# Nanobody mutations at the surface of a helix-turn-helix protein

## The target and its site

The target is a helix-turn-helix domain-containing protein from Pseudomonadota, and the sequence used may represent just one domain. The site combines helical surface with adjoining loops, offering both nonpolar side chains and hydrogen-bonding groups. All structures and binding effects described here are computed, and none has been measured.

Target sequence: MDHVEISYRLRRIGKTQADIARNLGVSPGVVSNVIHGRITSFTVASHIAALIGHEVSELWPSIYVFRPRKIRGGER

The binder is a 122-residue nanobody, with the starting sequence: QVQLVESGGGSAQPGGSLRLSCAVSGSTSSISAMGWFRQAPGKQRELVARIRRADGRLNYADSVKGRFTISRDNGWNTVYLQSNSLKPEDSAVYYCNVEQRVPTLPDPLGYWGQGTQVTVSS

In silico complex, binder last:
Amino acid sequence: MDHVEISYRLRRIGKTQADIARNLGVSPGVVSNVIHGRITSFTVASHIAALIGHEVSELWPSIYVFRPRKIRGGER
Amino acid sequence: QVQLVESGGGSAQPGGSLRLSCAVSGSTSSISAMGWFRQAPGKQRELVARIRRADGRLNYADSVKGRFTISRDNGWNTVYLQSNSLKPEDSAVYYCNVEQRVPTLPDPLGYWGQGTQVTVSS
Repeated sequence: MDHVEISYRLRRIGKTQADIARNLGVSPGVVSNVIHGRITSFTVASHIAALIGHEVSELWPSIYVFRPRKIRGGER
Repeated sequence: QVQLVESGGGSAQPGGSLRLSCAVSGSTSSISAMGWFRQAPGKQRELVARIRRADGRLNYADSVKGRFTISRDNGWNTVYLQSNSLKPEDSAVYYCNVEQRVPTLPDPLGYWGQGTQVTVSS
């Protein structure tokens, strides 16, 4: 999913990048760079993916080669 | 903030060698790992080689073991990839990757270079 679509979906739910940055204790620049795929952060990416109801691999299919382990049998 | 500049890419014949370099500018004290990834057209970005700062642990993709060697300078200002016995399948854009620890996050930030093309003629 390109960064324009991600930004659109966040805007549709009333979430700003500044809100996300504040909640996670990072700069808005970090959030913007993660959305654009310029830097990677599993925590920031997972938060955004959860907000718009997707998996990290659906939003950034080419750069998150270390995906979280899938929950099996209620381990988590 | 960390900035990365890759160099050393280009064309090679099968069996040839290239040495990739990545210069890291900015603060290096919080760097926790350095590595190289690559992406061929129509494929996902894949790990090639990574070195962890805490213990020096090395990770290589199975496809490059014995042919590629990752190294770095003492100050963690430069990371290298010595790429030997090159194959056409090694053709890809190669990305330098640097992991930076951030106190407010449980996982590091990953910084990426612009990429350098490696082309091995078939």

Numbering is sequential along each chain rather than by an antibody scheme. The starting binder engages mainly through its third variable loop, CDR3, which lies against target Gly25, Val26, Val30, Ile39, Thr40, Thr43 and Val44. Its framework residue Trp112 also packs against target Thr40 and hydrogen-bonds to it. Each mutant is made from, and compared with, the current lead, meaning the best binder so far.

## The CDR3 tip and CDR2

Arg52Asn/Pro106Ser has a strongly negative predicted effect. In the starting binder, Pro106 rests against target Thr43, while Arg52 in CDR2 has no stable partner. The mutant yields no reliable bound model. Replacing proline with serine may loosen the loop and remove nonpolar contact, but the two mutations cannot be judged separately.

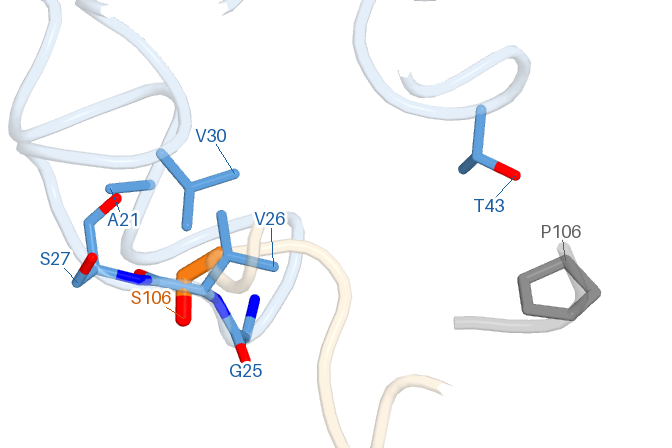
Pro106Ser is overlaid on the earlier pose near target Gly25, Val26 and Thr43, with the old side chain gray, the new one orange and target residues blue. Dashes in these pictures mark polar contacts in a single prediction; the text follows the consensus of the predictions, so the two can differ.

Leu105Phe is expected to hurt severely. Binder Leu105 nestles against target Val26, Thr43 and Val44, and with phenylalanine there the binder can no longer be placed with confidence. Both side chains are hydrophobic, so the likely problem is shape: a larger, rigid ring may not fit where a branched aliphatic group does.

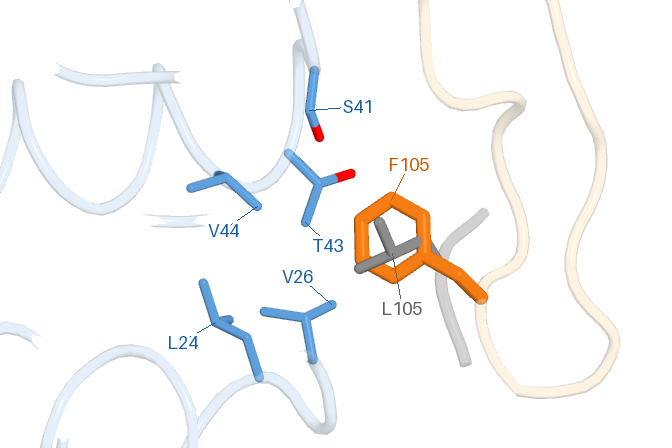
Leu105Phe is overlaid on the earlier pose among target Leu24, Val26, Thr43 and Val44.

For Arg57Ile, the predicted effect is neutral. Neither side chain at this CDR2 position contacts the target consistently, which probably explains why its charge can go unnoticed. The starting binder remains the current lead.

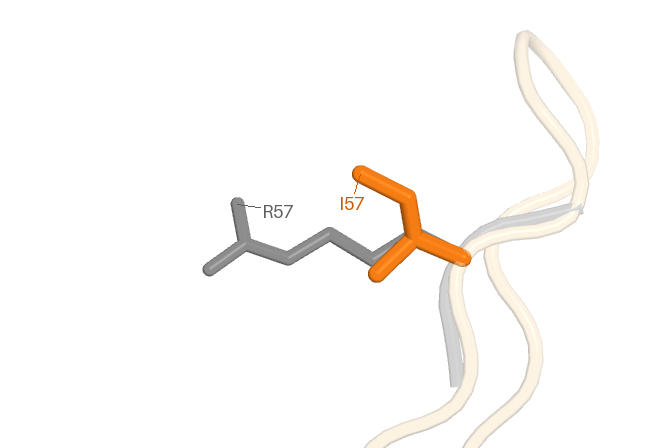
Arg57Ile is shown with the old binder overlaid on the new pose and no target residue near enough to draw.

## The CDR3 flanks and neighbouring loops

Gln100Val has a positive predicted effect and becomes the current lead. This CDR3 position has no lasting contact with the target before or after, so contacts do not explain the gain. One possibility is that valine, which favors an extended backbone, steadies the base of the loop.

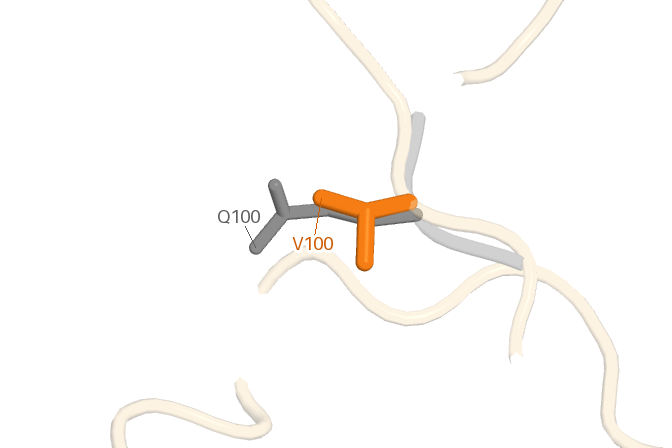
Gln100Val is shown with no target residue near enough to draw.

The predicted effect of Arg50Ile is strongly negative. Binder Arg50 in CDR2 lies close to target Arg67, a pairing of like charges that might seem worth removing, yet the isoleucine mutant has no dependable docked position. The contacts do not account for this. Arginine may support the binder's own structure in a way that outweighs any repulsion.

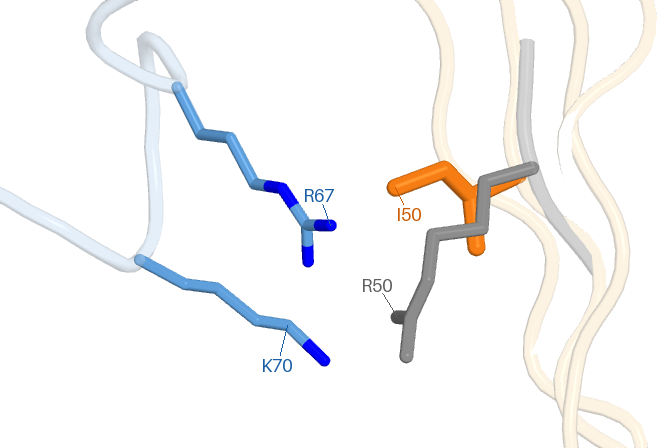
Arg50Ile is overlaid on the earlier pose near target Arg67 and Lys70.

Arg52Trp is expected to hurt. Neither residue holds a steady contact with the target, but binder Arg50 is no longer close to target Arg67, and binder Glu99 loses its salt bridge to that same arginine. The bulky ring may disturb its neighbours, though the cause of the decline is uncertain.

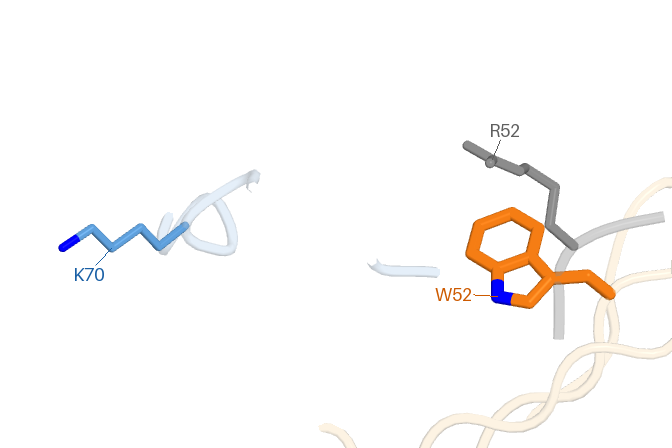
Arg52Trp is shown near target Lys70.

With Leu58Gln/Leu109Asn, the predicted effect is large and negative. Binder Leu109 covers a hydrophobic patch formed by target Val30 and Ile39, whereas Leu58 in CDR2 has no regular partner. No credible complex emerges for the mutant. A polar amide is a poor match for that patch, making Leu109Asn the likelier cause, although it is not tested alone.

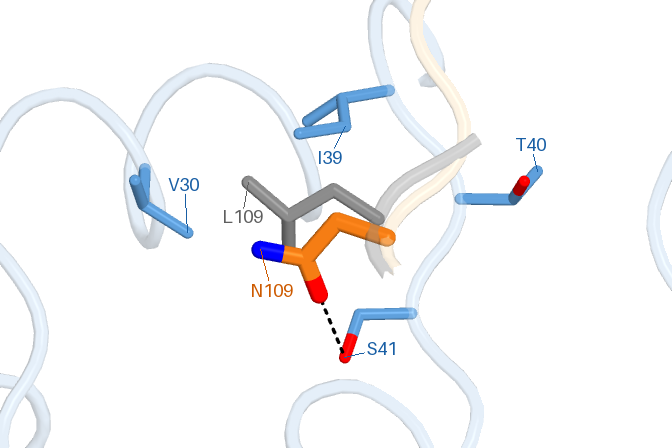
Leu109Asn is shown with target Val30, Ile39, Thr40 and Ser41.

Ser29Asp is expected neither to help nor to hurt. This CDR1 position makes no stable target contact in either form. The salt bridge between binder Glu99 and target Arg67 disappears here too, without an evident cost, suggesting that its loss alone does not explain the Arg52Trp result.

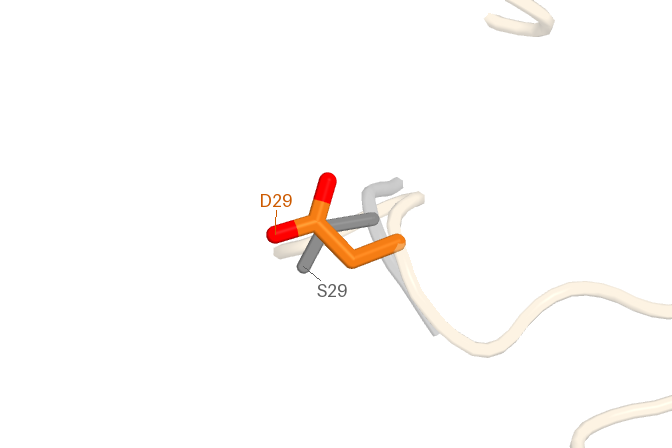
Ser29Asp is shown with no target residue within drawing range.

Leu58Thr leaves predicted binding essentially unchanged, and the current lead still carries only Gln100Val. Neither leucine nor threonine engages the target here. Tolerance of a polar side chain at position 58 strengthens the suspicion that position 109 drives the Leu58Gln/Leu109Asn result, though threonine is an imperfect stand-in for glutamine.

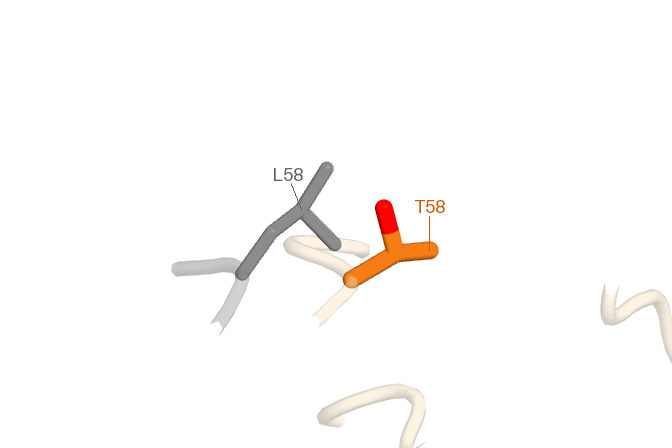
Leu58Thr is shown with no target residue close enough to include.

## CDR3 along the target surface

Thr104Val/Pro106Glu is expected to help, and both mutations join Gln100Val in the current lead. Binder Thr104 packs against target Gly25 and hydrogen-bonds to its backbone; valine keeps the packing and gives up the bond. Glu106 trades the proline's packing on target Thr43 for glancing contact with target Thr43, Arg67, Arg69 and Lys70. A negative charge plausibly suits these basic neighbours, even without a defined salt bridge.

The binder also shifts its pose. Its framework Phe37 now meets target Val65, and its Leu47 and Arg50 pack against target Phe66. Target Arg67 loses both its like-charge encounter with binder Arg50 and its salt bridge with binder Glu99. The added nonpolar contact may underlie the gain, but neither mutation can be credited alone.

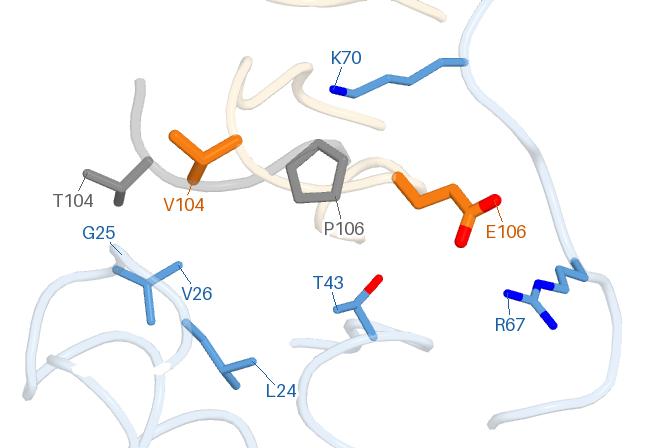
Thr104Val/Pro106Glu is shown with target Gly25, Val26, Thr43, Arg67 and Lys70.

Pro108Ala/Gly110Asn has a sharply negative predicted effect. Binder Pro108 lies against target Pro68 and Arg69, whereas alanine only grazes target Thr40 and Ser41. Asn110 retains the glycine's backbone-to-backbone hydrogen bond with target Thr40 and packs against that residue, but the additional hydrogen bonding from the binder backbone is gone. Binder Asp107 gains hydrogen bonds to target Ser41 and the backbone of Phe42 and Thr43, while the packing on target Val65 and Phe66 is lost. The new polar contacts apparently cannot replace the lost packing.

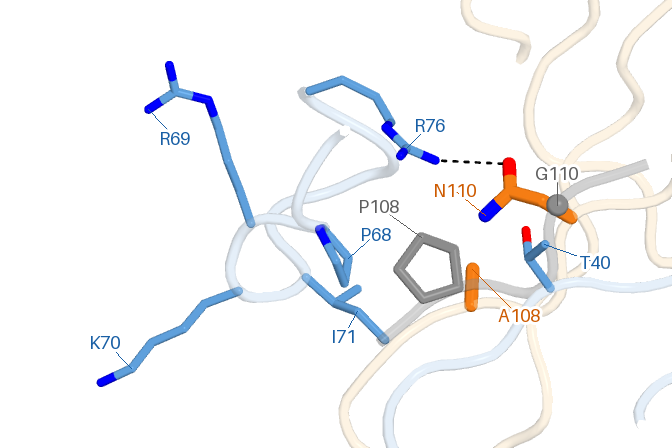
Pro108Ala/Gly110Asn is shown with target Thr40, Pro68, Arg69 and Lys70.

Arg52Lys/Leu109Val is expected to hurt substantially, conservative as both mutations are. In the current lead's pose, binder Arg52 packs against target Ile71, a contact lysine does not keep. The shorter Val109 still reaches target Ile39 but no longer Val30. The pose moves, and binder Phe37, Leu47 and Arg50 leave target Val65 and Phe66, although binder Arg45 picks up Phe66. Side-chain reach and shape may matter at either position, beyond charge or hydrophobicity.

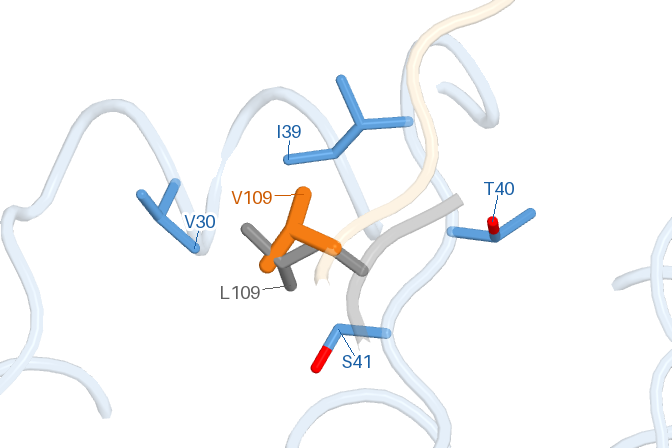
Leu109Val is shown beside target Val30, Ile39, Thr40 and Ser41.

For Val102Ile/Asp107Ile, the predicted effect is heavily negative. Binder Asp107 packs against target Phe42 and Arg67 and forms a salt bridge with the arginine; isoleucine preserves only the Phe42 contact. Position 102 stays marginal, brushing target Lys70 before and Val26 after. The binder repositions, losing its Leu47 and Arg50 contacts with target Phe66 and its Arg52 contact with Ile71, while its Arg50 approaches the like charge of target Arg69. Removal of the salt bridge is a plausible trigger, but is not isolated.

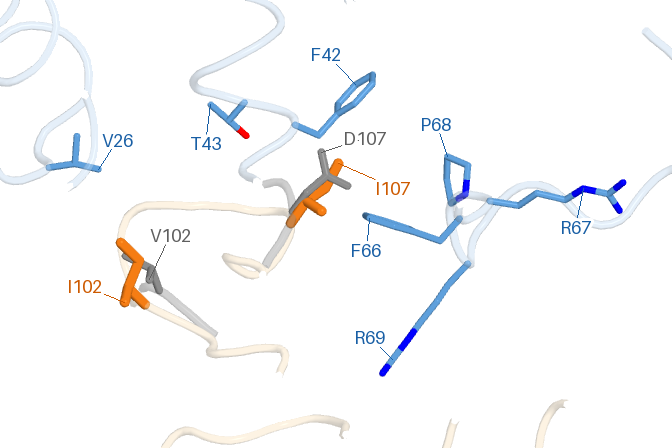
Val102Ile/Asp107Ile is shown with target Val26, Phe42, Arg67 and Arg69.

Ala54Ser/Gly110Thr is expected to hurt considerably. Binder Ala54 in CDR2 packs against target Ile71, and the more polar serine does not. Thr110 keeps the backbone-to-backbone bond with target Thr40 but, like Asn110, lacks the glycine's further hydrogen bonding to it. Binder Leu47 and Arg50 also release target Phe66, and binder Arg52 releases Ile71. Glycine may allow a closer approach to Thr40, although both of its replacements come with a second mutation.

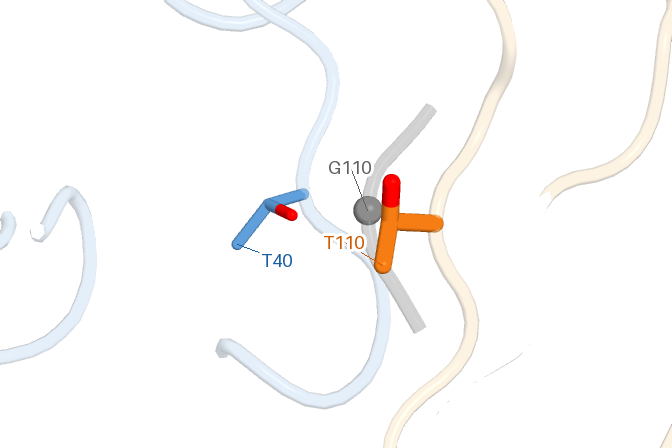
Gly110Thr is shown next to target Thr40.

Tyr111Phe has a negative predicted effect. Both rings pack against target Ile39, and binder Gln44 even gains a contact with target Val65, so the contacts leave the decline unexplained. The tyrosine hydroxyl may matter for solvation or for the binder's own conformation.

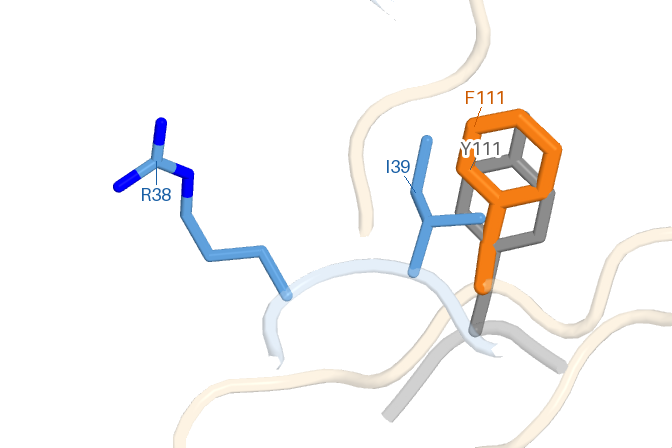
Tyr111Phe is shown beside target Arg38 and Ile39.

Leu105Arg is expected to hurt greatly. In the current lead, binder Leu105 packs against target Val26 and Thr43 while its backbone hydrogen-bonds to target Lys70. The mutant gives no trustworthy pose. A long, charged side chain probably suits neither this largely nonpolar recess nor the nearby basic residues. Together with Leu105Phe, this points to a need for compact aliphatic packing.

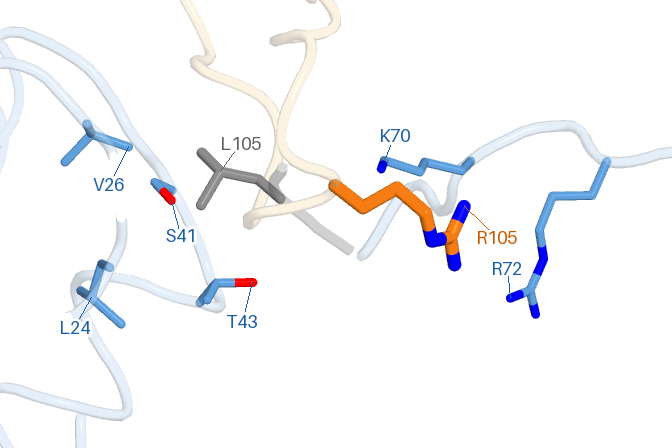
Leu105Arg is overlaid on the earlier pose near target Val26, Thr43, Lys70 and Arg72.

## The complete interface

The best design overall is Gln100Val/Thr104Val/Pro106Glu. It is predicted to bind far better than the starting nanobody, with moderate confidence in the modelled interface.

Final sequence: QVQLVESGGGSAQPGGSLRLSCAVSGSTSSISAMGWFRQAPGKQRELVARIRRADGRLNYADSVKGRFTISRDNGWNTVYLQSNSLKPEDSAVYYCNVEVRVPVLEDPLGYWGQGTQVTVSS

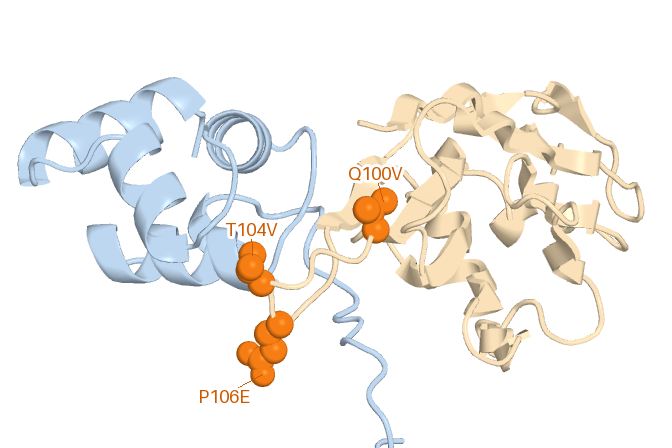
The final complex is shown with the target pale blue, the binder pale orange and the side chains that differ from the start as orange spheres.

## What the target wants from a binder

The predictions favor a CDR3 that lays well-fitted nonpolar side chains on the target: Leu105 on target Val26 and Thr43, Leu109 across target Val30 and Ile39, and Pro108 on target Pro68 and Arg69. Tyrosine is preferred to phenylalanine at binder position 111, beside target Ile39. Binder Gly110 and Trp112 supply hydrogen bonds to target Thr40. Of these, only positions 105 and 111 are tested singly.

Near the target's basic C-terminal loop, the models favor acidic residues, with binder Asp107 paired to target Arg67 and Glu106 close by, the latter supported only in combination with Val104. They also favor a second contact area, where binder Phe37, Leu47 and Arg50 cover target Val65 and Phe66, and binder Arg52 and Ala54 meet target Ile71. Valine is preferred to glutamine at binder position 100 despite having no stable target contact, while positions 29, 57 and 58 tolerate the single mutations tried.

The predictions argue against an aromatic or basic residue at binder position 105 and against replacing Arg50 or Arg52 merely because they look idle or repulsive. More tentatively, they discourage shortening Leu109 or making it polar, removing the charge at 107, adding a side chain at 110, and trading the packing on target Phe66 for new hydrogen bonds.